The target is a LytTR family transcriptional regulator from an unclassified Sphingobacterium, possibly just one domain of the protein.

Target sequence: MILSQANDCHLALVDIPNGNQPLKLLPSDFIFAKSMDNYCMIYFRKDGMVKKQMVRITLSRLSELLNTRSIHRCHRSFLVNFEKILVKEGNAQGFLLRFADTEDCAVISRSALESVRPYLSD

Starting minibinder sequence: QDDKAMAKAFIEQAQDIMNSPNKKIMKAFLKILKAYIKERMRKIKEKKGKLSEEEEEEEEEMLEDLYAILKFLKLFIEELEEEEEEQQ

Backbone model:
Amino acid sequence: MILSQANDCHLALVDIPNGNQPLKLLPSDFIFAKSMDNYCMIYFRKDGMVKKQMVRITLSRLSELLNTRSIHRCHRSFLVNFEKILVKEGNAQGFLLRFADTEDCAVISRSALESVRPYLSD
Amino acid sequence: QDDKAMAKAFIEQAQDIMNSPNKKIMKAFLKILKAYIKERMRKIKEKKGKLSEEEEEEEEEMLEDLYAILKFLKLFIEELEEEEEEQQ
């Protein structure tokens, strides 16, 4: 089994299919995705900045392609890299998640808390 | 082919606009995009029954991409308007 970053000698870009403009990214550069219908807005780091790109893909398929322990579904509309969470704020809907270098947020739903609790720091 | 190139240009321009958001530019683009979608829907109706199955699938996919851009653009405009209100 290949674990730790020291064992990622195959730091391979993941190809995320996008008919007009394929998106290639390292899973460690993925921050979160928000779905809308059959599309996701994917937030990722490129050249030191957070970029976002619309891709025709489901969150389930995106999660399968990224295949990364820290990346989980935590809301019907969000897929999140839990290693990238900067701030976690409790509210009536669950938790609001904030990330570095972007004002856009993700959400952990109340129903998802049990499944993602192991990946939340305190 | 000209229609495919036009749709691709809209998609590429929308990506640039969403990555460097400016409310005035986004609202102007939204109006143009809405007009383009209406025109495409009208042309599809005129061609009803004349398109191959593959051509219909291509037109439907193009419209879906354009509608997705429209929905995301509206979301980002709302976020910019909320930021302006918070500064007041």

All structures here are computed models, so every effect on binding is a prediction rather than a measurement.

## Variant 1: phenylalanine at 75

What does L75->F do on the binder's third helix?

Result: The variant ranks about the same as the starting design, which remains the current lead. L75 packs against K34, on a strand of the target, and the larger phenylalanine reaches both K34 and the target's M36. Nearby, the binder's F76 gains contact with the target's D104, while the binder's K71 loses contact with M36. The gains and the loss may simply offset each other.

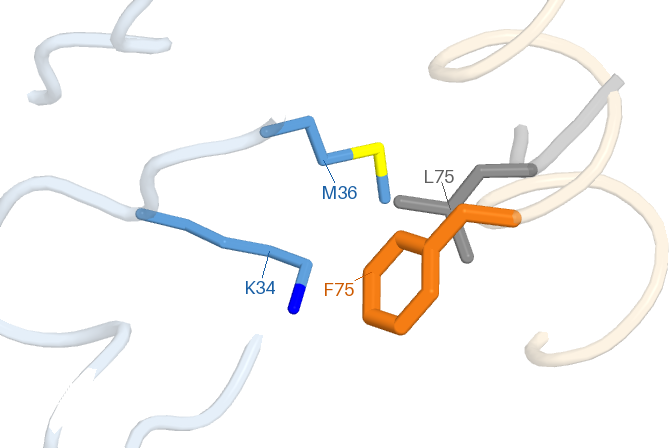
L75->F beside the target's K34 and M36, with the old side chain in gray, the new one in orange and target residues in blue. These views use one predicted model apiece and draw its polar contacts as dashes; some don't hold up in repeat predictions, and the text doesn't count them.

## Variant 2: asparagine at 15

How does the binder fare with Q15->N, on its first helix?

Result: It is predicted to bind worse, and Q15 stays. The glutamine lies against the target's Q53 and M54 and forms a hydrogen bond to the backbone of M54. The variant cannot be placed reliably on the target, so its contacts are unknown. Asparagine carries the same amide on a side chain one carbon shorter, which suggests that this hydrogen bond depends on reach as well as on having the right group.

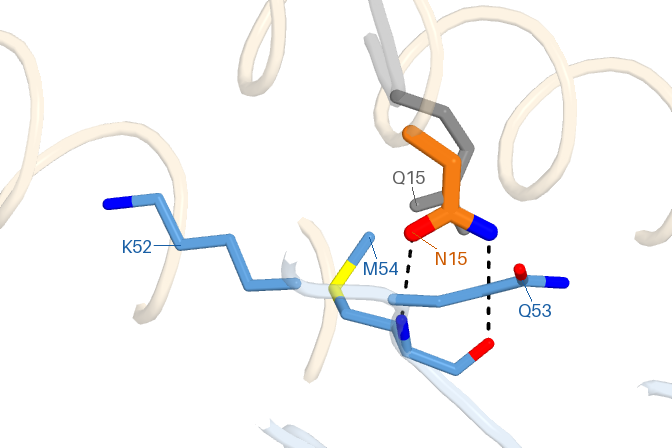
The change Q15->N, shown with target residues K52, Q53 and M54.

## Variant 3: methionine at 75

What is the effect of L75->M in the binder?

Result: This change is predicted to boost binding, and the variant becomes the current lead. Methionine keeps the leucine's contact with the target's K34 and extends to the target's M36. Phenylalanine reached the same residues without a predicted benefit, so touching M36 cannot be the whole explanation. A slender, flexible side chain may settle between them more easily than a rigid ring, and here the neighboring binder residues keep their contacts.

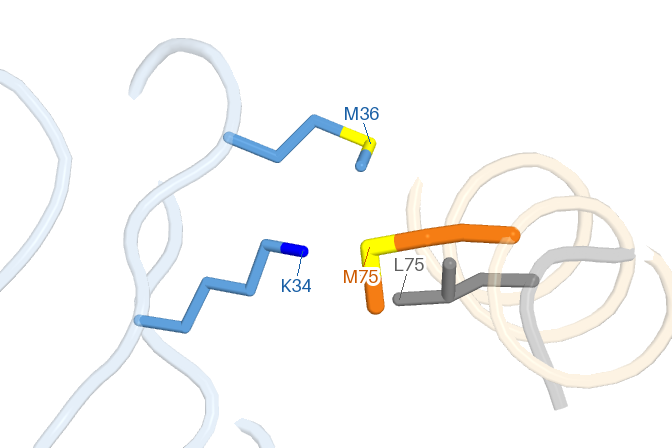
L75->M next to K34 and M36 of the target.

## Variant 4: arginine at 83

What happens with E83->R, near the end of the binder's third helix?

Result: The variant is predicted to bind more tightly and takes over as the current lead, carrying both M75 and R83. The old glutamate sits close to E103 in a target loop, placing negative charge beside negative charge. Arginine packs against E103, donates a hydrogen bond to its backbone and forms a salt bridge with the target's D104. The gain probably comes from replacing a repulsion with an attraction, using a side chain long enough to reach this acidic loop.

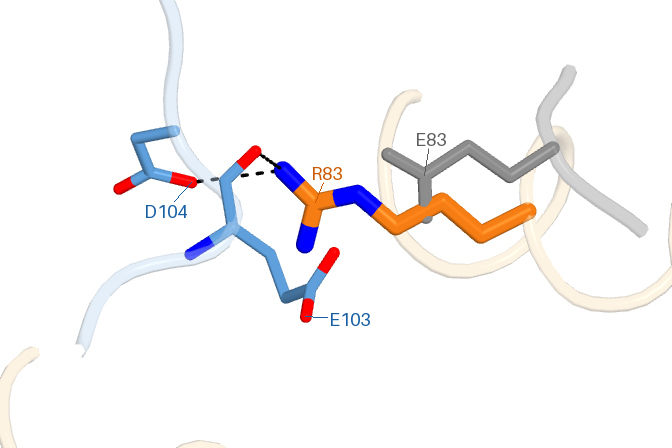
E83->R alongside the target's E103 and D104.

## Variant 5: isoleucine at 72

How does F72->I, in the binder's third helix, affect the interface?

Result: The variant ranks far worse, so F72 is kept. Its ring rests on a nonpolar patch formed by the target's M36, M41 and M54, and methionines make good packing partners for an aromatic face. With isoleucine, the model finds no convincing arrangement of the complex. Isoleucine is also hydrophobic, but it is smaller and branches close to the backbone, so it probably cannot cover the same surface.

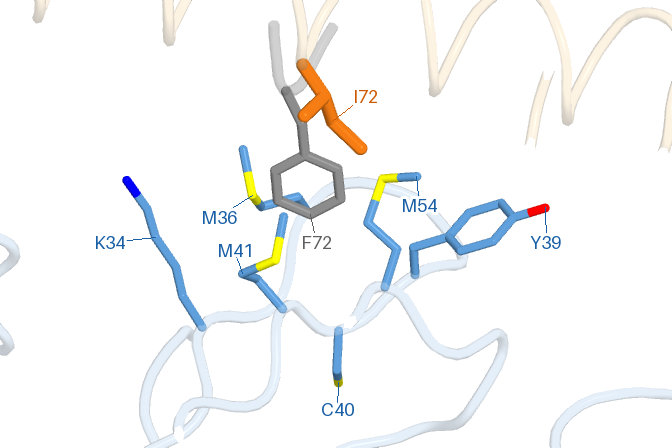
F72->I among target residues K34, M36, Y39, C40, M41 and M54.

## Variant 6: alanine at 61

What follows from E61->A, earlier in the same binder helix?

Result: Predicted binding is essentially unchanged, and the current lead keeps E61. The glutamate packs against the target's R56, and its backbone forms a hydrogen bond with that arginine. Alanine gives up the packing but retains the hydrogen bond, which needs no particular side chain. Although E61 is an acid beside a base, it makes no salt bridge with R56 in the model, and its side chain appears to contribute little.

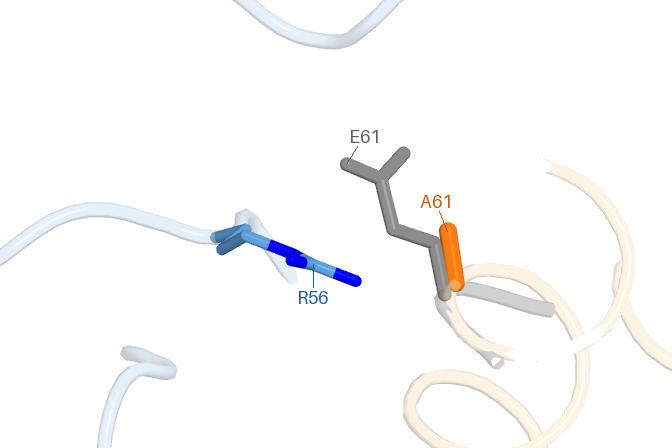
The change E61->A, drawn with the target's R56.

## Variant 7: glycine at 61

And what about E61->G, which removes that binder side chain altogether?

Result: The predicted effect is neutral, leaving the current lead as it is. Glycine, like alanine, loses the packing against the target's R56 and preserves the backbone hydrogen bond. The binder's F72 also picks up a contact with the target's Y39, to no evident advantage. Together, the two variants suggest that the interface uses position 61 mainly for its backbone.

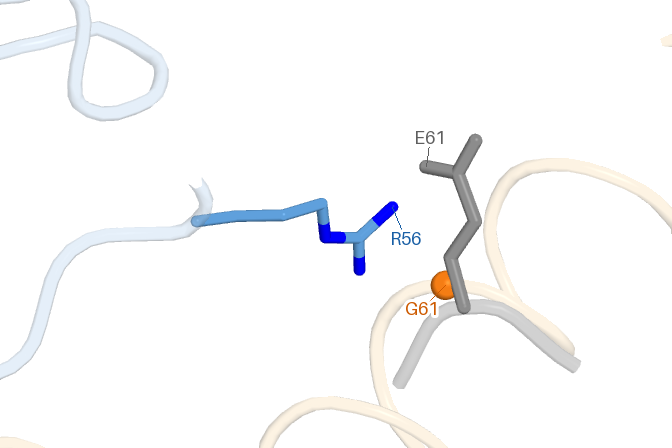
E61->G near R56 of the target.

## Variant 8: valine at 18

How does M18->V, on the binder's first helix, compare with the current lead?

Result: It is predicted to bind more weakly, and M18 is retained. The methionine packs against the target's M41, while its backbone forms a hydrogen bond with the target's K52. The shorter valine keeps that bond but no longer reaches M41.

Contacts also disappear along the binder's third helix. The backbones of E61 and E64 lose their hydrogen bonds to the target's R56 and Y39, respectively, and A68 loses contact with the target's M54. This suggests that the long side chain at 18 helps seat the binder as a whole.

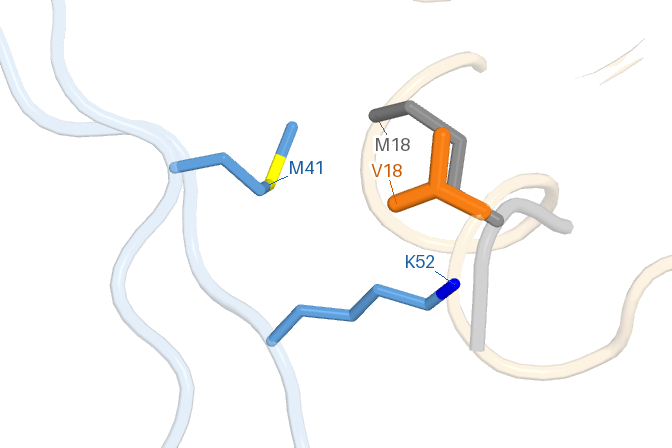
M18->V with the target's M41 and K52.

## Variant 9: leucine at 72

What does the binder change F72->L do?

Result: The predicted effect is strongly negative, and the change is dropped. No dependable model of the bound variant emerges to show what replaces the ring's packing on the target's M36, M41 and M54. Leucine suits a helix well and branches farther from the backbone than isoleucine, yet both rank far below the current lead. The likelier shared problem is that neither offers the broad, flat surface of phenylalanine.

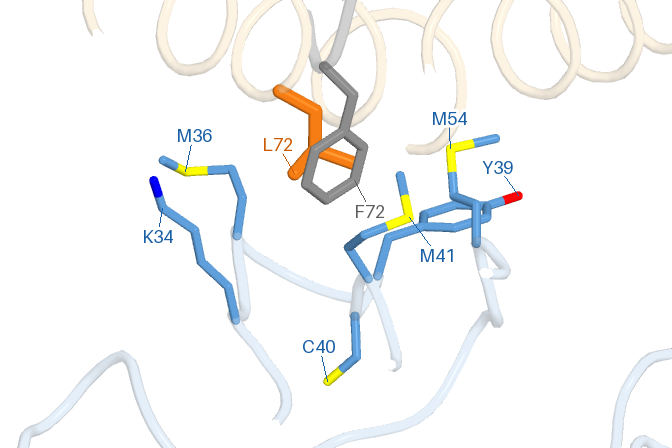
F72->L, with K34, M36, Y39, C40, M41 and M54 drawn on the target.

## Variant 10: glutamate at 72

How does the binder respond to F72->E?

Result: The variant is predicted to bind much worse, so the current lead holds. Its position on the target is again uncertain. Glutamate removes the ring and would bring a charge onto the target's methionine patch, where shedding water is costly and the methionines offer no opposite charge. Since the hydrophobic replacements also rank far worse, losing the ring may be enough to explain this result.

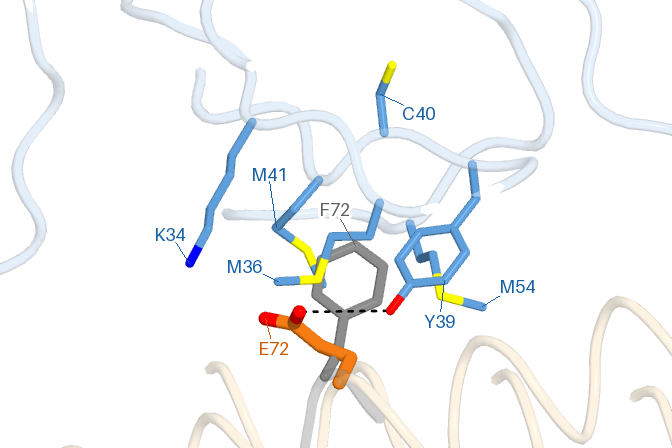
The change F72->E amid the target's K34, M36, Y39, C40, M41 and M54.

## Variant 11: leucine at 15

What is the outcome of Q15->L on the binder's first helix?

Result: This change is predicted to diminish binding sharply and is not carried forward. The model cannot settle on how the variant binds. Leucine might offer nonpolar packing near the target's Q53 and M54, but its side chain cannot reproduce the glutamine's hydrogen bond to the M54 backbone. Taken with the asparagine variant, this points to a need for both a polar tip and enough length to deliver it.

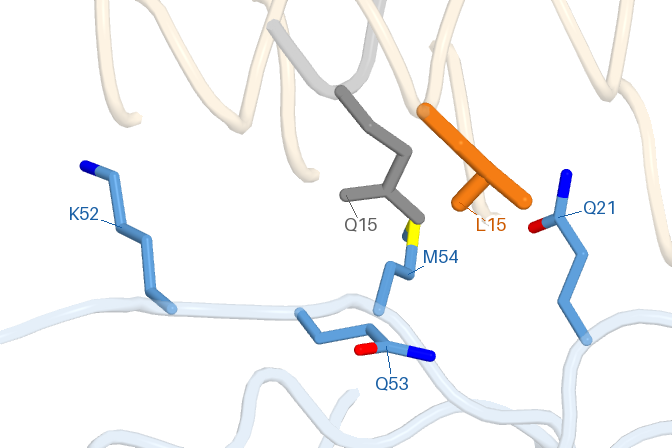
Q15->L beside target residues Q21, K52, Q53 and M54.

## Variant 12: leucine at 68

What happens when the binder's third helix takes A68->L?

Result: The variant ranks far below the current lead, which keeps A68. The small alanine packs against the target's Y39 and M54. With leucine there is no trustworthy bound structure, so the contacts do not reveal the cause. Its branched shape may fit poorly against these residues, although one replacement cannot show how other side chains would behave.

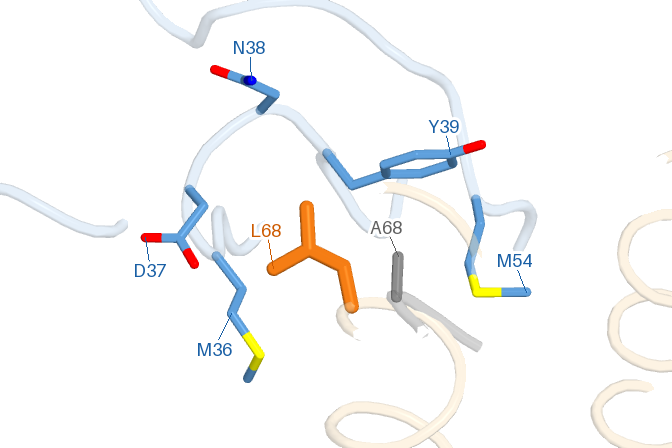
A68->L shown with the target's M36, D37, N38, Y39 and M54.

## Variant 13: lysine at 19

How does N19->K play out on the binder's first helix?

Result: Much weaker binding is predicted, and N19 stays. The asparagine lies against the target's K51 and K52 and forms a hydrogen bond to the backbone of K52. The lysine variant has no well-defined placement. A long, flexible side chain probably cannot reproduce the close approach of the short amide, and another positive charge beside the target's lysines may add to the cost.

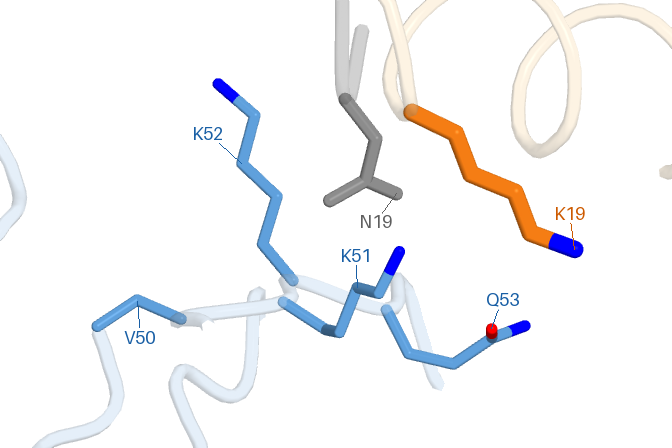
N19->K next to V50, K51, K52 and Q53 of the target.

## Variant 14: arginine at 65

What does D65->R, in the binder's third helix, do to the complex?

Result: It ranks far worse, and the current lead is unchanged. D65 packs against the target's Y39, forms hydrogen bonds with it through both side chain and backbone, and makes a salt bridge with the target's R56. The variant yields no reliable complex. Arginine would turn the attraction to R56 into a repulsion, and its length would probably upset the fit with Y39. A similar charge reversal is predicted to help at position 83, but there the neighboring target residues are acidic.

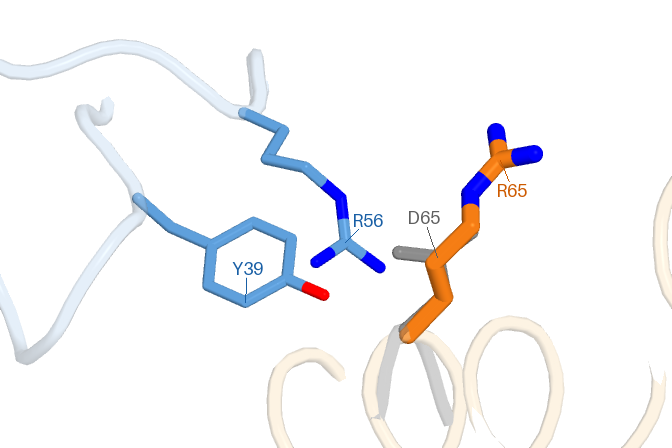
D65->R with the target's Y39 and R56, the variant being laid onto the earlier design's pose.

## Variant 15: tyrosine at 19

What is the effect of N19->Y in the binder?

Result: The variant is predicted to bind far more weakly and is set aside. Its bound orientation is too uncertain to read contacts from. Tyrosine can form hydrogen bonds, but its hydroxyl sits at the far end of a bulky ring, probably out of position for the backbone of the target's K52. Because this uncharged replacement fares poorly too, the loss of the compact amide is a better common explanation than lysine's charge.

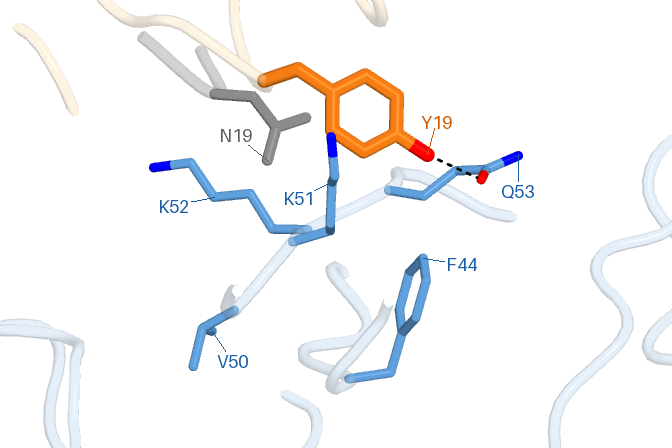
The change N19->Y among target residues F44, V50, K51, K52 and Q53.

## Variant 16: glutamate at 76

How does F76->E, on the binder's third helix, turn out?

Result: The predicted effect is negative, so F76 remains. The phenylalanine packs against the target's M41 and K52. Glutamate forms a salt bridge with K52, but it gives up that packing and brings a negative charge close to the target's D104. The new salt bridge apparently does not make up for the lost nonpolar contact and the added repulsion.

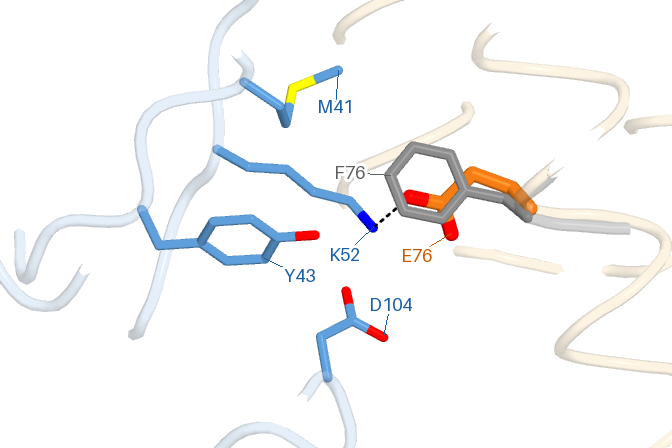
F76->E with the target's M41, Y43, K52 and D104.

## Variant 17: tyrosine at 68

What comes of A68->Y in the binder?

Result: The variant is predicted to bind better and becomes the current lead. Where alanine touches the target's Y39 and M54, tyrosine packs against M36, D37 and Y39 and forms a hydrogen bond with D37. Contact with M54 is lost at this position, as is the salt bridge between the binder's K71 and the target's D37. The binder's E64 trades its backbone hydrogen bond to Y39 for packing against that residue.

Leucine's poor showing here is therefore unlikely to reflect size alone. A flat ring with a polar tip seems able to lie along the target's surface and engage D37 in a way that a branched, nonpolar side chain cannot.

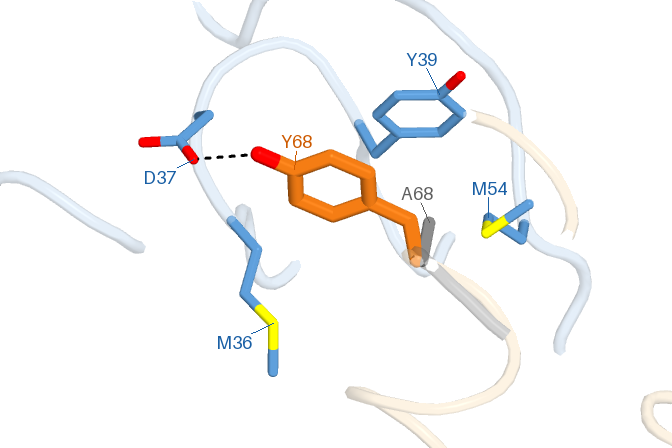
A68->Y beside M36, D37, Y39 and M54 of the target.

## The final design

The best design overall combines L75->M + E83->R + A68->Y. It ranks far better than the starting design, and its interface is predicted with confidence.

Final sequence: QDDKAMAKAFIEQAQDIMNSPNKKIMKAFLKILKAYIKERMRKIKEKKGKLSEEEEEEEEEMLEDLYYILKFLKMFIEELEEREEEQQ

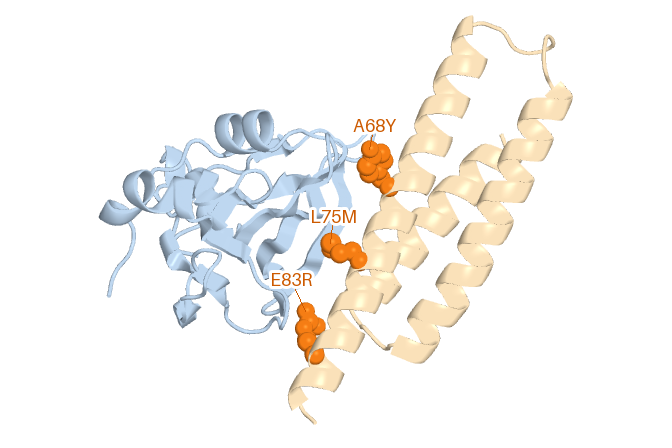
The whole final complex, with the target in pale blue, the binder in pale orange and the side chains that differ from the start as orange spheres.

## What this target wants from a binder

The predictions favor nonpolar packing over the target's M36, M41 and M54. The binder's F72 is central, and neither isoleucine, leucine nor glutamate substitutes for its ring. Around it, the models prefer the long M18 and the aromatic F76, both against M41. At binder position 75, flexible methionine is favored over leucine or phenylalanine for packing on the target's K34 and M36.

Along the target strand that includes K52 and M54, the predictions favor amides of the right length to bond with the backbone: glutamine at binder position 15 and asparagine at 19. At 68, they favor tyrosine, which combines packing with a hydrogen bond to the target's D37.

Charges are best matched to their surroundings, with aspartate at binder position 65, near the target's Y39 and R56, and arginine at 83, facing the target's E103 and D104. Position 61 appears tolerant of losing its side chain.

The changes to avoid, on these predictions, are shortening the side chains at 15 or 18, replacing the amides at 15 or 19, putting leucine at 68, placing a positive charge at 65, and trading the rings at 72 or 76 for a charge, even where a salt bridge can form.